# Mutational analysis of a nanobody designed against GrdX

The target is the GrdX protein of Facklamia hominis.

Target sequence: MQIITNNPMVKEKIKSCPVEFIDGTYADVFKETKRLVVEERLVILTHPLSGSIKPNETYYKSILITTTQLQQIDMESLDLIDNALDVYEKFNKNRKTPQWTPQILEDFADIDLDLIENALSRIRFSPELRFK

Starting nanobody, numbered sequentially along the chain: EVQLVESGGGLVQPGGSLRLSCAASGFTFGDFQMSWVRQAPGKGLEWVSYINPDGSRTNYADSVKGRFTISRDNSKNTLYLQMNSLRAEDTASYYCARDQDVYSLREVWGQGTLVTVSS

Predicted complex (target, then binder):
């Protein structure tokens, strides 16, 4: 398993699996995840929109994916990431991401870190709970 | 029953070398990606390295890159970790793991082998 993230706290604090850090936006995390699904045939293990009520207002995203490649593209993963990109583009066209204070950005980073740590532990020890 | 048994740990001086082995049984070893993970006393898990089924693709944590080498011998169902230029911070229990695949989605772990790096 590996994590694709733009969250600097995830990059710093997660050591138990490989982490790919994206120095970019929430959308850049989705775009790289789609590239990995299509070009590297990796599988998404956490819902790309998990923990997001309004994607255009959230700064940080972490997605858990496999490091083991399939022989063919996982169509479920492709559908998930395509839907997430469509939802993000819809919200982004209608609203701009707020200018958050440094403290609020740190709170978003902490929430995202907690979510991905819980998902990593859940899938590592109870894989039947994938997407829960 | 899937089993992973690590061996080759022990006490070594800083700058020394050890080779860890992981004997695998109960599954088709050559079909699975394998990893090494370590846990220092009182610390969390730290991923060290992975190797794909045929051994053609490897990856390492930055903390060990250039010092550690993962390898496998699929004819012997054995995973290896060559550890060179050992440091005190490498002191940990080392576990081999069968990485999850998309069909099982379950990692499988050995019981670990202790490496102590001390002068």
């Amino acid at each position: 398993m590996q994590i694709i993230t733009n969250n600097p706290m995830v990059k710093e604090k997660i050591k138990s699996c490989p982490v790919e850090f994206i120095d970019g936006t929430y959308a850049d995390v989705f775009k790289e995840t789609k590239r990995l699904v299509v070009e590297e045939r990796l599988v998404i293990l956490t819902h790309p929109l998990s923990g997001s009520i309004k994607p255009n207002e959230t700064y940080y995203k972490s997605i858990l994916i496999t490091t083991t490649q399939l022989q063919q593209i996982d169509m479920e993963s492709l559908d998930l990431i395509d839907n997430a990109l469509d939802v993000y583009e819809k919200f982004n066209k209608n609203r701009k991401t707020p200018q958050w204070t440094p403290q609020i950005l740190e709170d978003f980073a902490d929430i995202d870190l907690d979510l991905i740590e819980n998902a990593l532990s859940r899938i590592r020890f109870s894989p039947e709970l994938r997407f829960k | 029953e899937v089993q992973l048994v690590e061996s080759g740990g022990g006490l070594v001086q800083p700058g020394g070398s050890l080779r860890l082995s992981c004997a695998a049984s109960g599954f088709t070893f050559g079909d699975f990606q394998m990893s090494w993970v370590r846990q220092a006393p009182g610390k969390g898990l730290e991923w060290v390295s992975y190797i794909n089924p045929d051994g053609s693709r490897t990856n390492y944590a930055d903390s060990v890159k250039g010092r550690f080498t993962i390898s496998r011998d699929n004819s012997k169902n054995t995973l290896y970790l060559q550890m060179n230029s050992l440091r005190a911070e490498d002191t940990a229990s080392y576990y081999c793991a069968r990485d999850q695949d998309v069909y099982s989605l379950r990692e499988v772990w050995g019981q670990g082998t202790l490496v102590t790096v001390s002068s």

All structures and binding outcomes here are computational estimates, and none has been measured.

## 1. Mutant Q100V

Q100V replaces the binder's CDR3 Gln100, which rests against target Met1. Given this mutation, the model expects improved binding, and the mutant becomes the incumbent, the best design so far. Val100 meets target Leu45, and its backbone hydrogen-bonds to target Thr68. A compact nonpolar side chain probably suits the leucine better than a polar amide does.

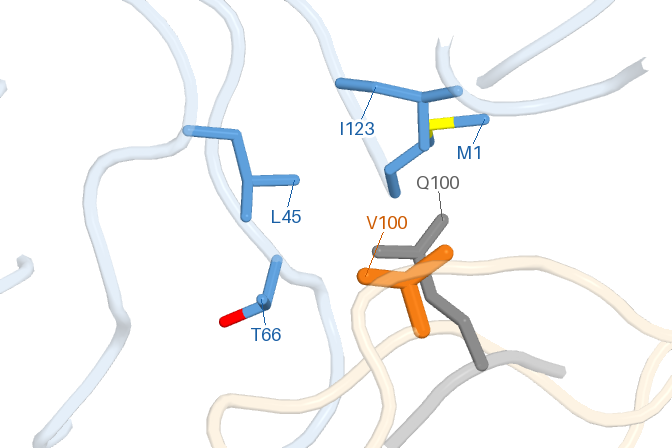
Q100V beside target Met1, Leu45, Thr66 and Ile123, with the old side chain gray, the new one orange and target residues blue. Each close-up shows one of several predicted models, with close polar atoms joined by dashes; the text counts only contacts that most of the models share.

## 2. Mutant Q33T/Y103R/L105G

In CDR1, Gln33 hydrogen-bonds to target Thr67 and contacts Thr68, while CDR3 Tyr103 and Leu105 only graze the target. Predicted binding improves, and all three mutations carry forward. Thr33 hydrogen-bonds to the target's Thr67 backbone and to Thr68, and binder Asp99 gains bonds to target Met1 and Thr67. Arg103 and Gly105 make little contact, so Thr33 is a plausible contributor, although its effect is not isolated.

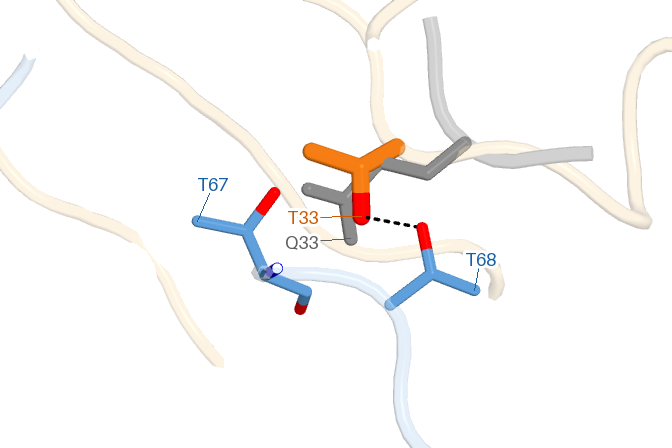
Q33T beside target Thr67 and Thr68.

## 3. Mutant T33D

T33D puts a carboxylate where the binder's threonine bonds to target Thr67 and Thr68. Modelled binding is greatly diminished. The nanobody shifts, Asp33 only brushes the target, and framework Trp47 loses its backbone bond to target Lys15. A charged group, costly to strip of water, may fit poorly against this loop.

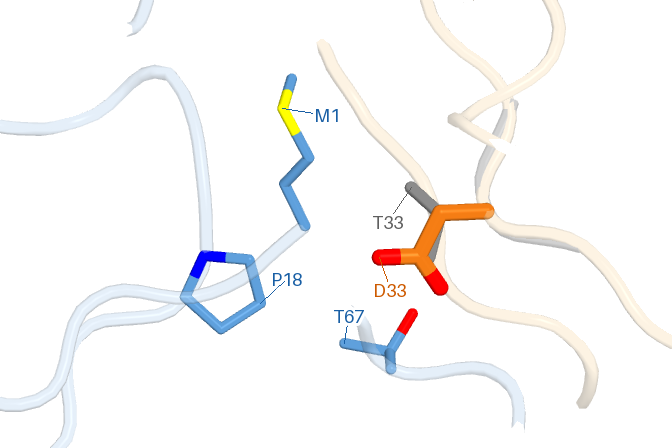
T33D near target Met1, Pro18 and Thr67, with the old binder laid onto the new pose.

## 4. Mutant F32S/T33Y/Y50H

Binder Phe32 grazes target Thr68, next to the bonds made by binder Thr33, while CDR2 Tyr50 lies against target Pro18 and Thr67. Together the mutations are expected to lower affinity sharply. In a shifted pose, Tyr33 touches both target threonines without hydrogen bonds, His50 makes faint contact and Ser32 makes none that lasts. The missing bonds may matter, but no single mutation can be blamed.

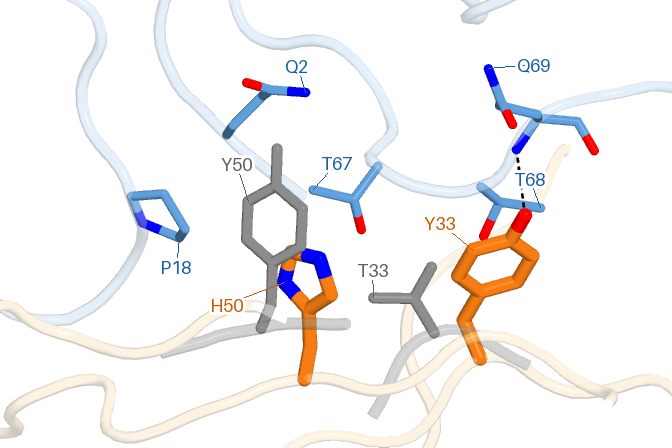
T33Y and Y50H near target Pro18, Thr67, Thr68 and Gln69.

## 5. Mutant D99Y

CDR3 Asp99 hydrogen-bonds to the target's Met1 backbone and to Thr67. With tyrosine there, the model expects much weaker binding. Tyr99 still bonds to both residues, but the pose moves, binder Thr33 loses a bond to target Thr68, and binder Val100 and Val102 lose nonpolar contacts. The ring seems to fit only at its neighbours' expense.

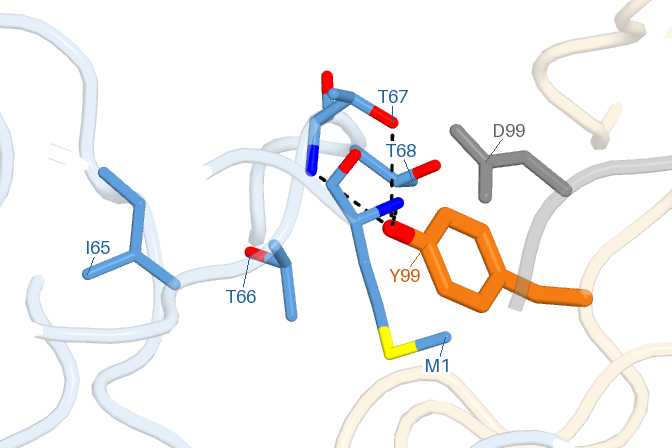
D99Y beside target Met1, Thr66, Thr67 and Thr68.

## 6. Mutant Y50P/R57K/V102A

Binder Tyr50 contacts target Pro18 and Thr67, CDR2 Arg57 forms a salt bridge with target Glu40, and CDR3 Val102 meets target Val43. Predicted binding falls far below the incumbent's. Lys57 keeps the bridge and Ala102 keeps its contact, but Pro50 scarcely reaches the target and the pose shifts. Proline may distort the strand, though the three effects cannot be separated.

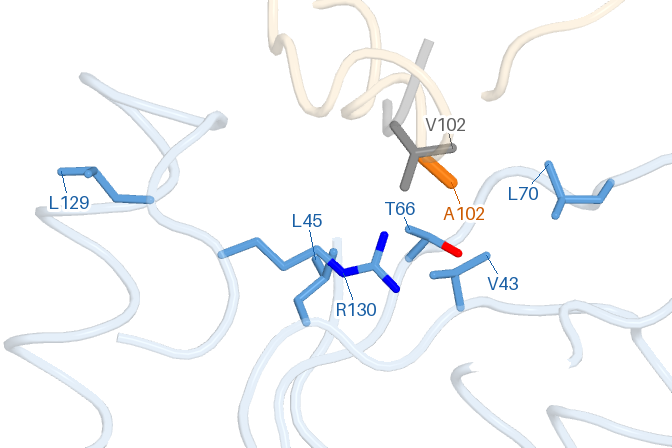
V102A near target Val43, Leu45 and Leu70.

## 7. Mutant R57W

R57W exchanges the binder arginine paired with target Glu40 for a neutral aromatic residue. Computed binding is diminished. Trp57 finds no stable partner, and in the altered pose binder Thr33 and Trp47 lose hydrogen bonds. The salt bridge may therefore help to orient the whole nanobody.

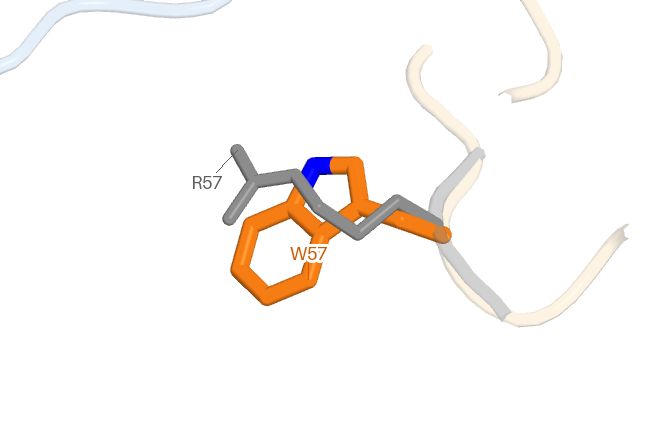
R57W, with the old binder laid onto the new pose.

## 8. Mutant R57M/V100A/R106K

Binder Arg57 pairs with target Glu40, binder Val100 contacts target Met1, and CDR3 Arg106 skims target Arg124 and Leu129. These mutations are expected to lower affinity greatly. The model cannot place the mutant reliably, so its contacts are unknown. Losing both a charge pair and nonpolar surface is a possible cause.

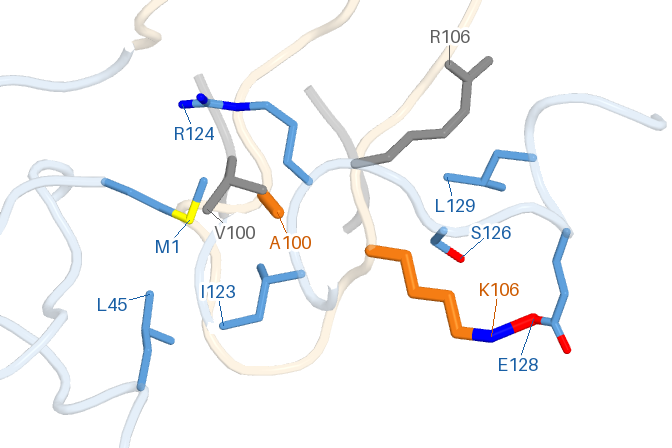
V100A and R106K with target Met1, Leu45, Arg124 and Leu129.

## 9. Mutant Y50A/N52H/V100L

Binder Tyr50 rests on target Pro18 and Thr67, CDR2 Asn52 grazes target Gln69, and binder Val100 touches target Met1. Given these mutations, the model expects weaker binding. Leu100 reaches target Met1 and Leu45, but Ala50 loses steady contact and His52 adds little. The space left at position 50 may outweigh any benefit from leucine.

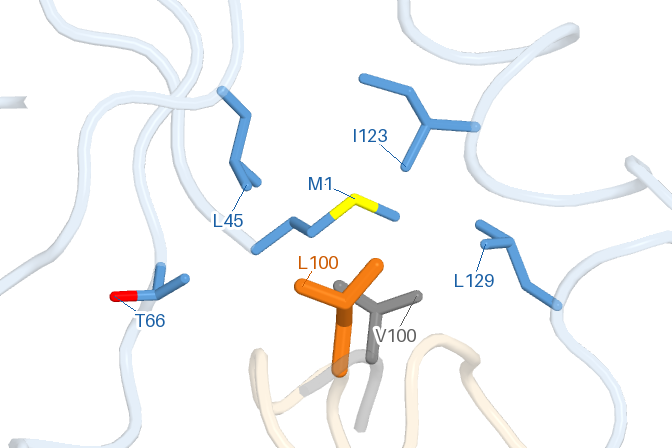
V100L beside target Met1, Leu45 and Ile123.

## 10. Mutant P53Q

P53Q replaces a CDR2 proline that sits against target Thr68. Predicted binding improves greatly, making this mutant the incumbent. Gln53 keeps that contact and adds a hydrogen bond to the target's Gln69 backbone. As the pose adjusts, binder Asp99 engages target Thr67 more fully, although binder Thr33 gives up a bond to Thr68. The gain plausibly comes from an amide that can bond where proline's ring cannot, perhaps helped by a freer loop.

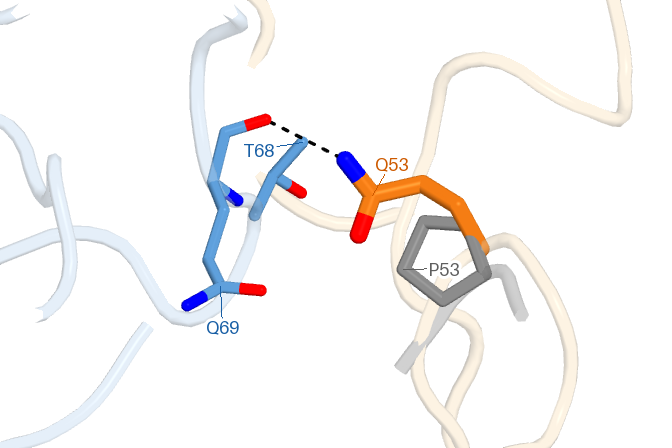
P53Q beside target Thr68 and Gln69.

## 11. Mutant R57Q

R57Q keeps binder position 57 polar but removes the charge facing target Glu40. Modelled binding is much diminished. Gln57 only brushes target Pro18, the nanobody moves, and its Thr33 loses bonds to target Thr67 and Thr68. Polarity alone apparently cannot replace the salt bridge.

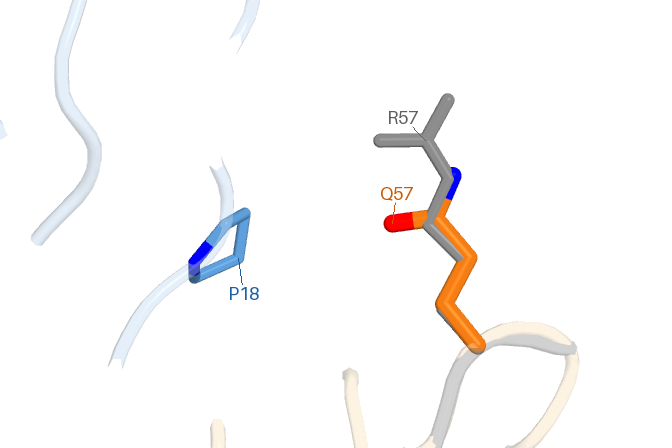
R57Q near target Pro18, with the old binder laid onto the new pose.

## 12. Mutant T33K

T33K introduces a long cationic side chain where binder Thr33 bonds to target Thr67 and Thr68. The mutation is expected to reduce affinity severely, and no reliable pose emerges. Taken with the aspartate and tyrosine mutants, this suggests that the site prefers a small, neutral residue.

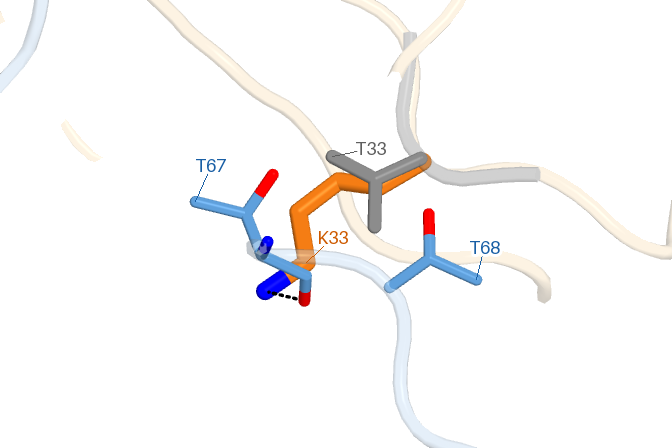
T33K with target Thr67 and Thr68.

## 13. Mutant D31M/Y50F/N52M

CDR1 Asp31 and CDR2 Asn52 lightly touch target Thr68 and Gln69, respectively, while binder Tyr50 contacts target Pro18 and Thr67. The model expects far weaker binding from this combination. Phe50 and Met52 settle around target Pro18, Met31 stays peripheral, and binder Thr33 loses its backbone-mediated bonds. The added nonpolar surface may draw the nanobody into a less favorable position.

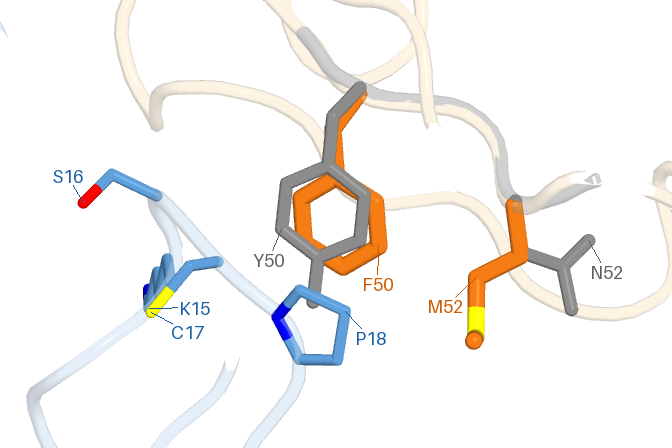
Y50F and N52M near target Ser16, Cys17 and Pro18, with the old binder laid onto the new pose.

## 14. Mutant D31P

D31P places proline at a binder position that only skims target Thr68. Predicted binding is far weaker than the incumbent's, and the complex cannot be modelled with confidence. So slight a contact does not explain the loss; proline may instead distort CDR1 and displace nearby Thr33.

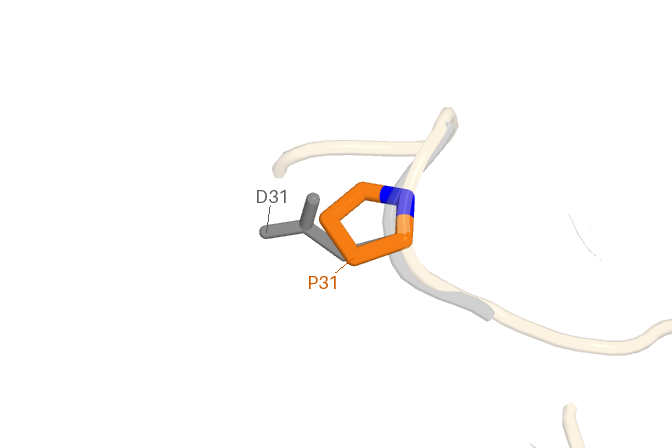
D31P, with the mutant laid onto the earlier design's pose.

## 15. Mutant Y50I

Y50I swaps the binder ring lying on target Pro18 and Thr67 for a branched aliphatic group. Computed binding is roughly preserved, and the incumbent stays. Ile50 retains the Thr67 contact, and binder Arg106 gains a bond to the target's Arg122 backbone. An aromatic ring thus appears dispensable here.

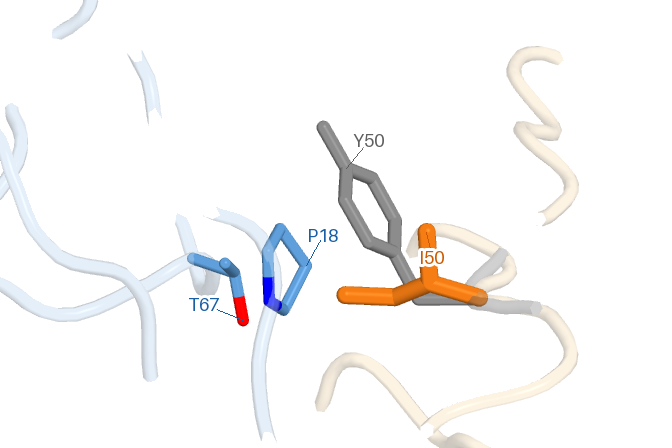
Y50I beside target Pro18 and Thr67.

## 16. Mutant D31N

D31N neutralizes the binder aspartate that grazes target Thr68. It is expected to leave affinity essentially intact and is not carried forward. Asn31 makes the same faint contact, which suggests that the proline mutant suffers from backbone restriction rather than lost charge.

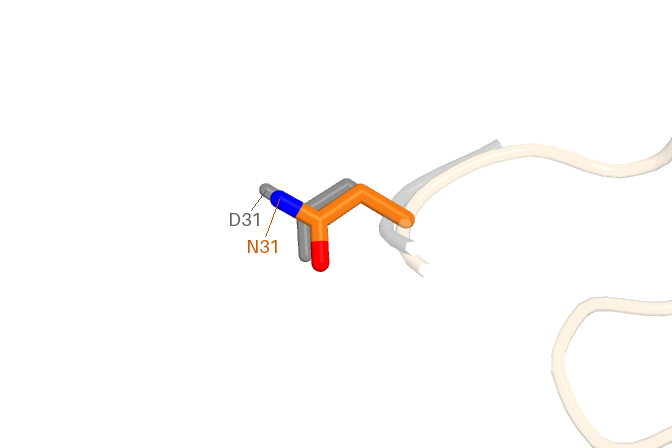
D31N in the binder.

## 17. Mutant D99Y with Gln53 present

Binder Asp99 now hydrogen-bonds to the target backbone at Met1, Thr67 and Thr68, and to both threonine side chains. Given D99Y, the model expects greatly diminished binding. Tyr99 lies against target Met1 and Pro18 with none of those bonds, and binder Val100 and Val102 lose contact with target Leu45 and Val43. In both backgrounds, tyrosine seems too bulky for this polar site.

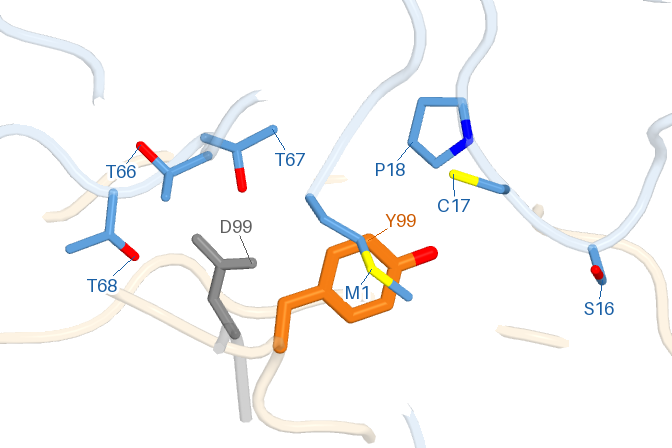
D99Y near target Met1, Pro18, Thr67 and Thr68.

## 18. Mutant G105F

G105F adds a large ring to CDR3 where glycine scarcely reaches target Ile123. Predicted binding is about unchanged, so the incumbent keeps glycine. Phe105 does contact target Leu45, and the contacts do not explain why this brings no gain.

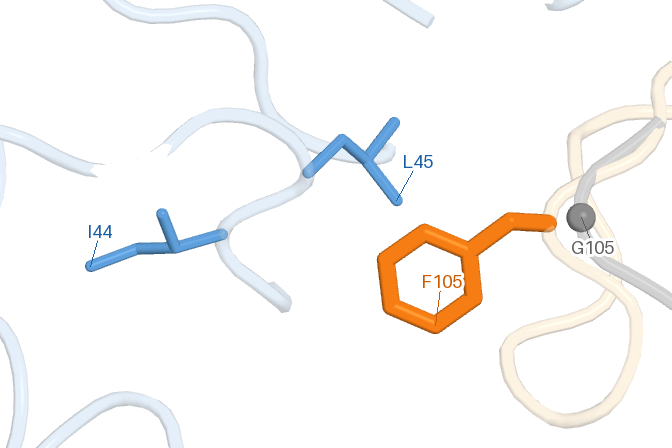
G105F beside target Ile44 and Leu45.

## What the target asks of a binder

The best design carries Q33T, P53Q, Q100V, Y103R and L105G. It has a confidently modelled interface and is predicted to bind far better than the starting nanobody.

Final sequence: EVQLVESGGGLVQPGGSLRLSCAASGFTFGDFTMSWVRQAPGKGLEWVSYINQDGSRTNYADSVKGRFTISRDNSKNTLYLQMNSLRAEDTASYYCARDVDVRSGREVWGQGTLVTVSS

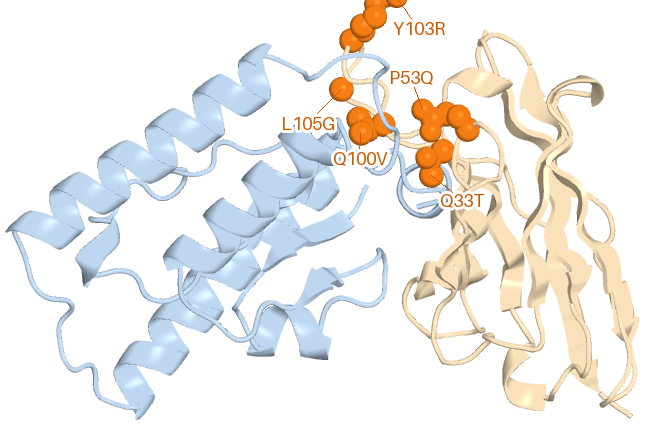
The final complex, with the target pale blue, the binder pale orange and side chains that differ from the start as orange spheres.

The predictions favor a binder that hydrogen-bonds to the target's Thr67–Gln69 loop through a small, neutral Thr33, a compact Asp99 and the amide of Gln53. They also favor a positive charge at binder position 57, opposite target Glu40, and modest nonpolar side chains in CDR3: Val100 against target Met1, Leu45 and Ile123, and Val102 against target Val43. Binder Trp47 lies along target Lys15–Pro18, and binder Glu107 and Trp109 engage target Arg124, although no mutant tests these three.

The model tolerates Asn31, Ile50 or Phe105 in the binder without rewarding them. It disfavors charge at position 33, tyrosine at 99, neutral replacements at 57 and proline at 31. Tyrosine at 33 and alanine or proline at 50 are also suspect, though they appear only alongside other mutations. New contacts generally bring no predicted benefit when they cost the binder its hold on the target's threonine loop.